Editing a nanobody against a Clostridium DUF1292 protein

The target is a DUF1292 domain-containing protein from Clostridium, possibly just one domain of it.

Target sequence: MEKVFSFRDENGNVVKYKVKEHVEVGKNEYVIMCPENSCANYEVFRFEKEELDLVEDSDELSRIKAVSKVL

Starting nanobody: QVQLVESGGGLAKPGGSLRLSCVATGTIKRILAMGWYRQAPGKDRELVAEIIGRTQINYADSVKGRFTISRDDAKNAVYLQMSDLKSEDTAVYYCNIHAFVRTSSGSELIEYWGQGTRVTVSS

Modelled complex:
Amino acid sequence: MEKVFSFRDENGNVVKYKVKEHVEVGKNEYVIMCPENSCANYEVFRFEKEELDLVEDSDELSRIKAVSKVL
Amino acid sequence: QVQLVESGGGLAKPGGSLRLSCVATGTIKRILAMGWYRQAPGKDRELVAEIIGRTQINYADSVKGRFTISRDDAKNAVYLQMSDLKSEDTAVYYCNIHAFVRTSSGSELIEYWGQGTRVTVSS
């Protein structure tokens, strides 16, 4: 069974994500996730130590796309 | 291999406190989530608390305001501080971790469970 992970957005709403891929690019680790009900819309998160930061920079996203099997 | 060892369970009176500990040992690469589940006799296992990354913390409604989850990254440990205990909290508590493991096809998210620690709350 695929685990979903509950995140709270800036308004306090709960969004459930599925994990689709984990990749390493240089020194960074990323997890690619999609909302449970909208899994065509991938979001990329960077591990900063134990925190997950959303990746929005287009150059960073392009480097991740080059190694990703789902993006 | 990753092994999870829970401790801190035992007998408590209503209104009392216990602190559960879970230490992950073995080869750990990257932990996505750590948490606690519980199962009372004859009931389904339920989520009690989990922490995803460092900032995404979820609690079951029945424990909000009474239980606090925390983690110690240096020890690969997760804790559950239980306060204002009630008889309804009686259960076996299980530590749970989701972690990435390198495979031949890349990286895979693997779920790990502890053996459980019993908590009994009775007057």
């Amino acid at each position: 069974m695929e685990k979903v992970f509950s995140f709270r957005d800036e308004n306090g709403n709960v969004v459930k994500y599925k994990v689709k891929e984990h990749v390493e690019v240089g020194k960074n680790e990323y997890v690619i996730m999609c909302p449970e009900n909208s899994c065509a819309n991938y979001e990329v998160f960077r591990f900063e130590k134990e925190e997950l930061d959303l990746v929005e920079d287009s150059d960073e996203l392009s480097r991740i796309k080059a190694v990703s099997k789902v993006l | 291999q990753v092994q999870l060892v829970e401790s801190g369970g035992g007998l408590a009176k209503p209104g009392g406190s216990l602190r559960l500990s879970c230490v992950a040992t073995g080869t750990i690469k990257r932990i996505l989530a750590m948490g606690w589940y519980r199962q009372a006799p004859g009931k389904d296992r339920e989520l009690v608390a989990e922490i995803i990354g460092r900032t995404q913390i979820n609690y079951a409604d029945s424990v909000k305001g009474r239980f606090t989850i925390s983690r110690d990254d240096a020890k690969n440990a997760v804790y559950l501080q239980m306060s204002d205990l009630k008889s309804e909290d009686t259960a076996v508590y299980y530590c749970n971790i989701h972690a990435f493991v390198r495979t031949s096809s890349g990286s895979e998210l693997i779920e790990y469970w502890g053996q459980g620690t019993r908590v009994t709350v009775s007057s």

The site spans strands bearing target F5, F7, V19, H22, V31 and F47, and loops bearing target K3 and E48 to E51. Numbering is sequential along each chain, not by an antibody scheme, and residues are the nanobody's unless marked as the target's.

All structures and outcomes here are computed, and none has been tested experimentally. Each step is made on, and compared with, the working design, meaning the best so far.

1. What does F100Y, in CDR3, do? Prediction: Computed binding goes down sharply. F100 lies against target V19, H22, V31 and F47, and with tyrosine no reliable pose emerges. This largely nonpolar patch probably has no room or partner for the added hydroxyl.

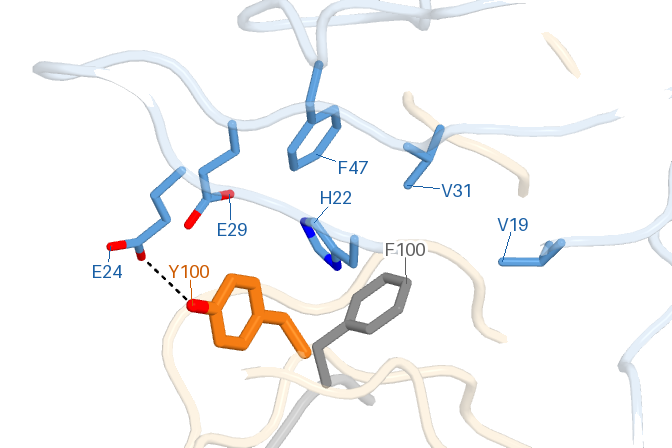
F100Y near target V19, H22, V31 and F47, with the old side chain gray, the new one orange and target residues blue. These views use one predicted model apiece and draw its polar contacts as dashes; the text counts only contacts that most of the models share.

2. How does the CDR2 pair I52L/R54V fare? Prediction: Computed binding holds about level, so neither edit is kept. Leucine covers target F5, S6 and F7 as isoleucine does, suggesting that a similar hydrocarbon can serve. V54 still meets target E50 and E51, and although the backbone hydrogen bond from position 54 to target E50 goes, T55 gains one to that residue.

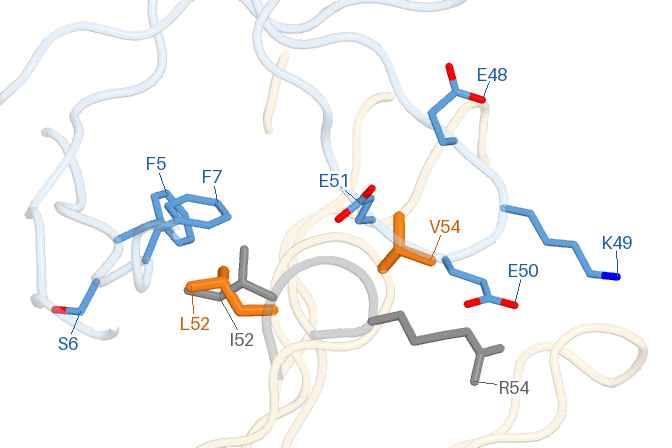
I52L/R54V with target F5, S6, F7, E50 and E51.

3. What about I52E, also in CDR2? Prediction: Computed binding goes down steeply, and the complex cannot be modelled with confidence. Setting a carboxylate between target F5 and F7 would likely strip it of water without offering a countercharge.

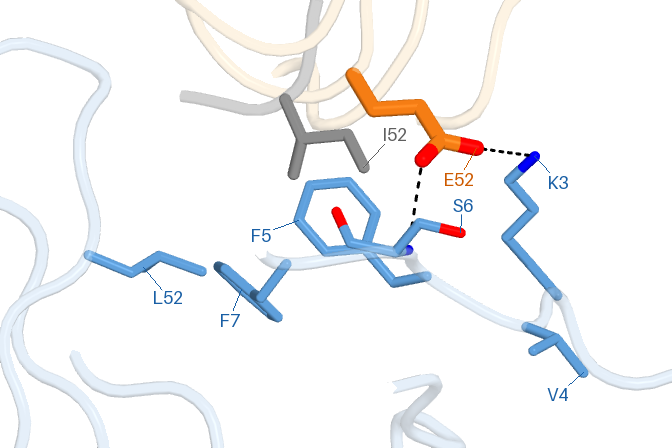
I52E beside target F5, S6 and F7.

4. What comes of T55I/N58V in CDR2? Prediction: Computed binding goes down. Position 55 only grazes target E51 either way. V58 touches target S6 but cannot make asparagine's hydrogen bond to its backbone, and the salt bridges from K29 to target E24 and R30 to target E50 disappear. The lost polar contacts may matter, but the edits are not tested separately.

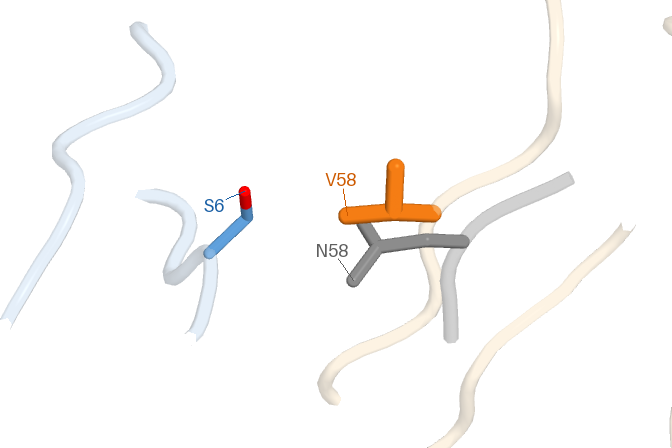
N58V next to target S6.

5. How does F100N change things in CDR3? Prediction: There is a large drop in computed binding, with no dependable pose. Small, polar asparagine presumably cannot cover target V19, V31 and F47. Together with step 1, this suggests that the patch favors a wholly nonpolar ring.

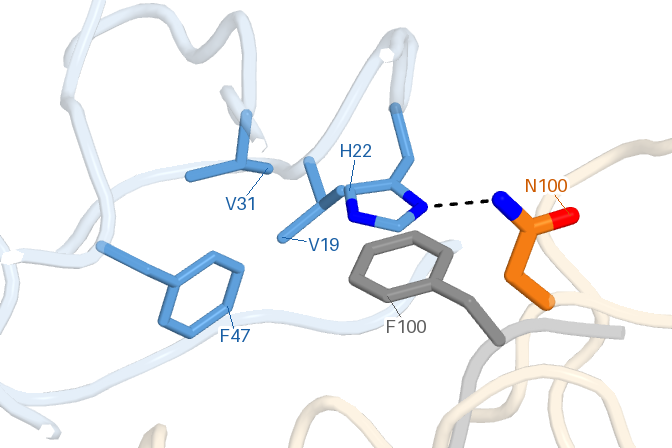
F100N facing target V19, H22, V31 and F47.

6. Where does G53S/T55V in CDR2 lead? Prediction: Computed binding goes down. Both positions move from glancing to closer contact, S53 with target L52 and V55 with target E51, while framework R71 no longer rests against target E50. The turn may prefer glycine's flexibility or threonine's hydroxyl, though this pair cannot say which.

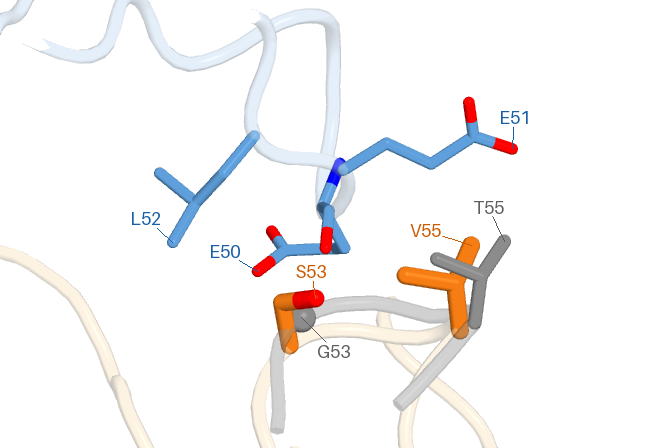
G53S/T55V alongside target E50, E51 and L52.

7. What is the effect of S105N in CDR3? Prediction: Computed binding is essentially unchanged. Either side chain only brushes target K69, as suits a position at the rim. K29 gains a salt bridge to target E29 without evident benefit, and the edit is not kept.

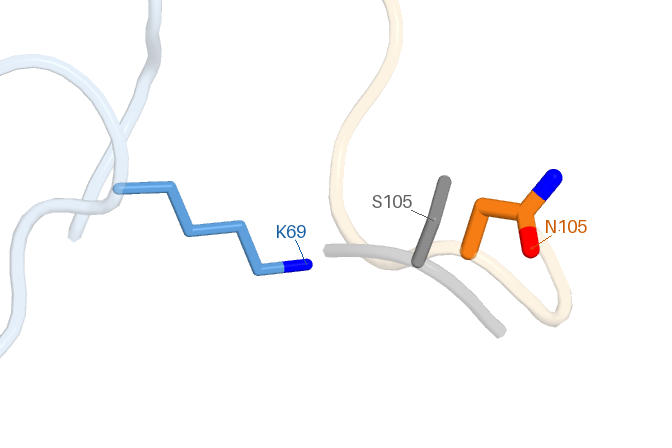
S105N near target K69.

8. What happens with E50I/S107P, in CDR2 and CDR3? Prediction: The pair sends computed binding down. I50 reaches target F5, where the glutamate only skims target K3. P107 meets target H22, V31 and F47 but gives up serine's hydrogen bond to that histidine. The pose shifts, breaking the salt bridges from K29 to target E24 and R30 to target E29, so the added nonpolar contact seems not to repay the disruption.

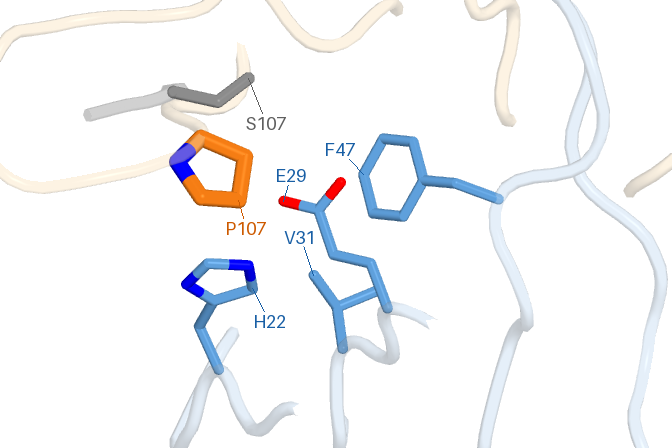
S107P with target H22, V31 and F47, the previous binder superimposed on the edited pose.

9. What does L32A do in CDR1? Prediction: Computed binding goes down a long way. L32 sits against target F5, and with alanine there is no trustworthy pose. A methyl group probably leaves a gap in the nonpolar center of the interface.

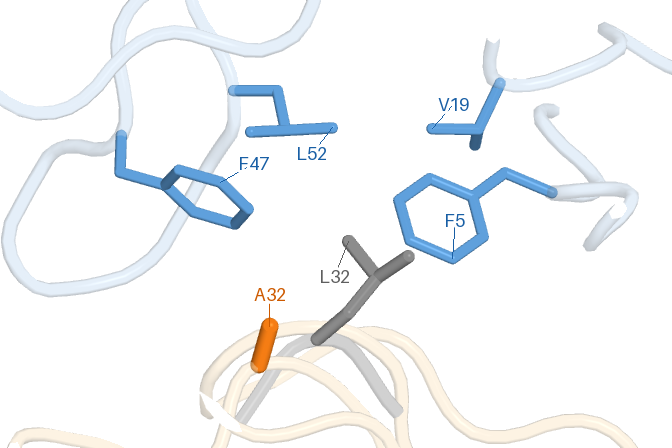
L32A with target F5, V19, F47 and L52.

10. How does R54V/H98D, in CDR2 and CDR3, fare? Prediction: Computed binding goes up, and this becomes the working design. V54 stays against target E50 and E51 but loses the backbone hydrogen bond. D98 keeps histidine's contacts with target K3 and F5 and adds a salt bridge to that lysine. Target K3 also trades its hydrogen bond with Y37 for one with N96 and a salt bridge with E111. This charge pairing is a plausible cause, although neither edit is tested alone.

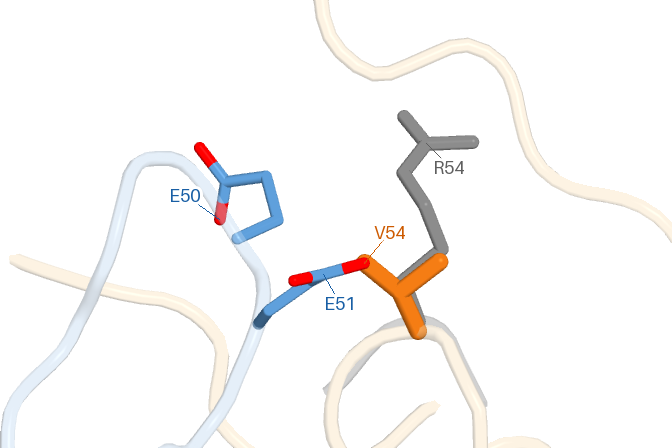
R54V beside target E50 and E51.

11. What follows from K29L in CDR1? Prediction: Computed binding goes up, and the edit joins R54V/H98D in the working design. K29 touches target H22 and forms a salt bridge with target E24, whereas leucine makes no lasting contact. Elsewhere, T55 gains a hydrogen bond to the backbone of target E50 and Q56 meets target R8, while R30 loses its bonds to target K49 and E50. These exchanges do not clearly explain the gain.

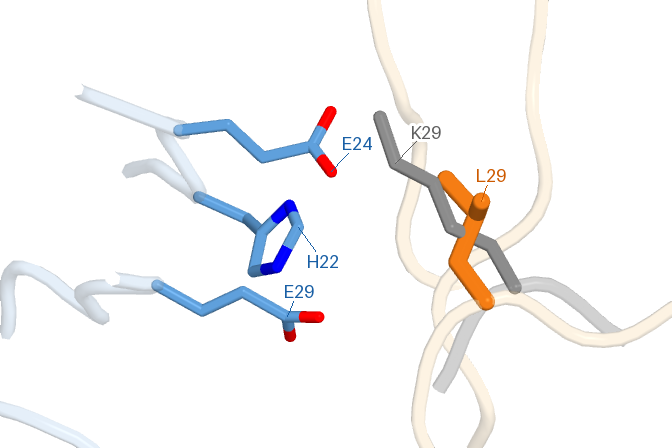
K29L near target H22, E24 and E29.

12. What about S105A in CDR3? Prediction: Computed binding stays about where it is, and the edit is set aside. Position 105 now hydrogen-bonds to target K69 through its backbone, which alanine can do equally well. I57 loses a hydrogen bond to target R8 at no apparent cost.

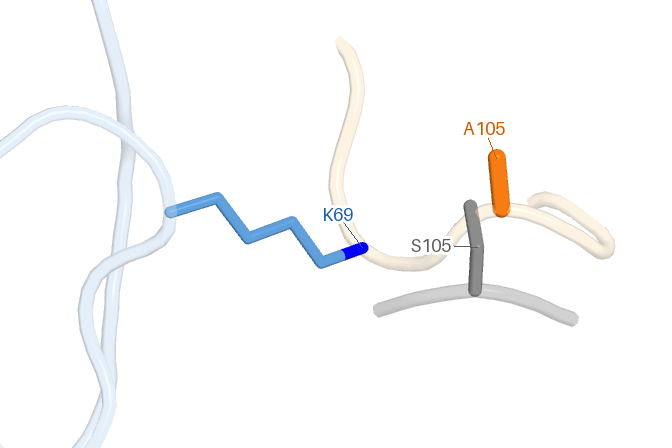
S105A next to target K69.

13. What comes of N58W/D98Y, in CDR2 and CDR3? Prediction: Computed binding goes down. W58 keeps the hydrogen bond to the backbone of target S6 and spreads over target R8 and V14, but loses asparagine's bond to that arginine. Y98 still touches target K3 and F5, yet the lysine's links to positions 96, 98 and 111 break. That fits a role for the charge pairing, though either edit could be responsible.

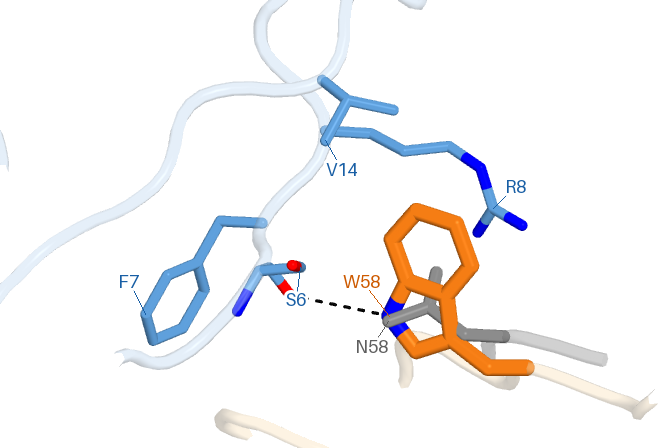
N58W with target S6, R8 and V14.

14. How does G53A/V54I in CDR2 turn out? Prediction: Down goes computed binding. A53 presses against target F7 and L52, which glycine hardly reaches, and I54 adds target K49 to valine's contacts. Extra contact does not explain a decline, but as in step 6, a side chain at position 53 may strain the turn.

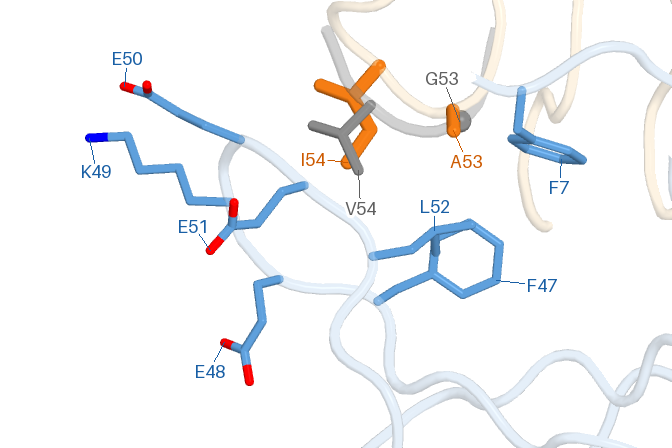
G53A/V54I among target F7, K49, E50, E51 and L52.

15. What is the effect of N58S/F100L, in CDR2 and CDR3? Prediction: Computed binding goes down heavily, leaving no convincing pose. The pair removes the amide that bonds to target S6 and R8 and the ring that covers target V19, H22 and V31. Leucine may be too small or differently shaped for that patch, but its effect cannot be separated from serine's.

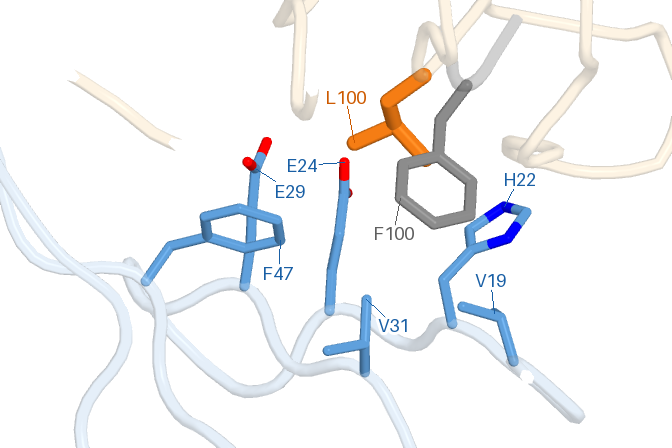
F100L facing target V19, H22 and V31.

16. What happens with F100Y/R102G in CDR3? Prediction: The fall in computed binding is large. Y100 keeps target H22 but loses target V19 and V31, and glycine gives up the salt bridge from R102 to target E24. S107 also loses its bond to the backbone of target H22. Given step 1, tyrosine alone could account for this.

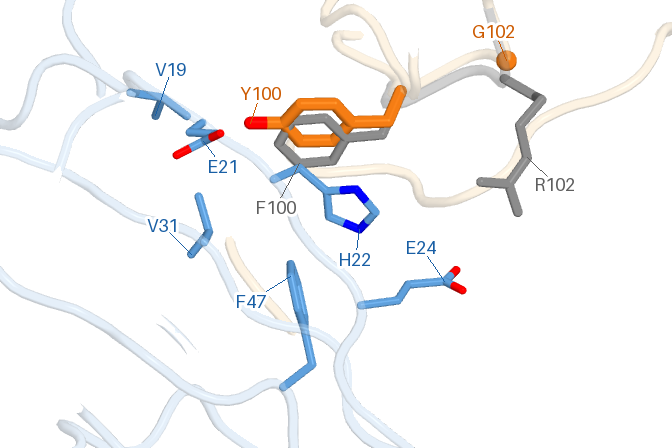
F100Y/R102G with target V19, H22, E24 and V31.

17. Where does I52V/G53R in CDR2 lead? Prediction: Computed binding goes down markedly. The shorter V52 keeps target F7 but loses target F5. R53 reaches target F47 and L52 and bonds to the backbone of target K49, while T55 and I57 lose their hydrogen bonds to target E50 and R8. Thinner nonpolar cover and a crowded turn may both contribute.

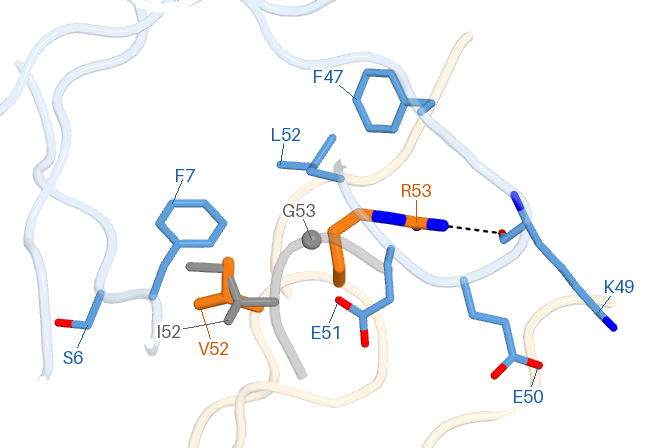
I52V/G53R with target F7, F47, K49 and L52.

The best design overall is K29L/R54V/H98D, with a confidently modelled interface and computed binding far above the starting nanobody's.

Final sequence: QVQLVESGGGLAKPGGSLRLSCVATGTILRILAMGWYRQAPGKDRELVAEIIGVTQINYADSVKGRFTISRDDAKNAVYLQMSDLKSEDTAVYYCNIDAFVRTSSGSELIEYWGQGTRVTVSS

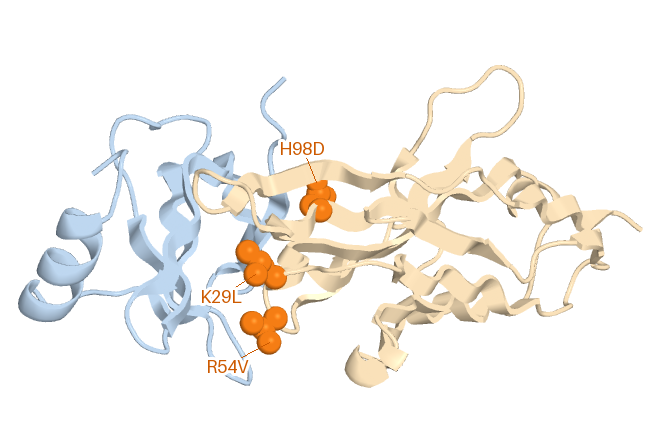
The whole final complex, with the target pale blue, the nanobody pale orange and side chains that differ from the start as orange spheres.

What does this target want from a binder? The predictions favor a well-fitted nonpolar center: phenylalanine at 100 against target V19, H22 and V31, leucine at 32 against target F5, and isoleucine or perhaps leucine at 52 across target F5 and F7. A33 and L109 also touch target F5 but are not varied.

Around that center, they favor D98, with N96 and E111, gathered on target K3, and hydrogen-bonding residues at 55, 58 and 107. Glycine at 53 looks safest, though the evidence for all these surrounding positions comes from paired edits. Position 54 accepts valine, position 29 does better with leucine than lysine, and position 105 tolerates the small side chains tried.

The predictions argue against polar groups at 100, an acid at 52, shrinking L32, and adding bulk that creates contacts at the expense of existing hydrogen bonds and salt bridges.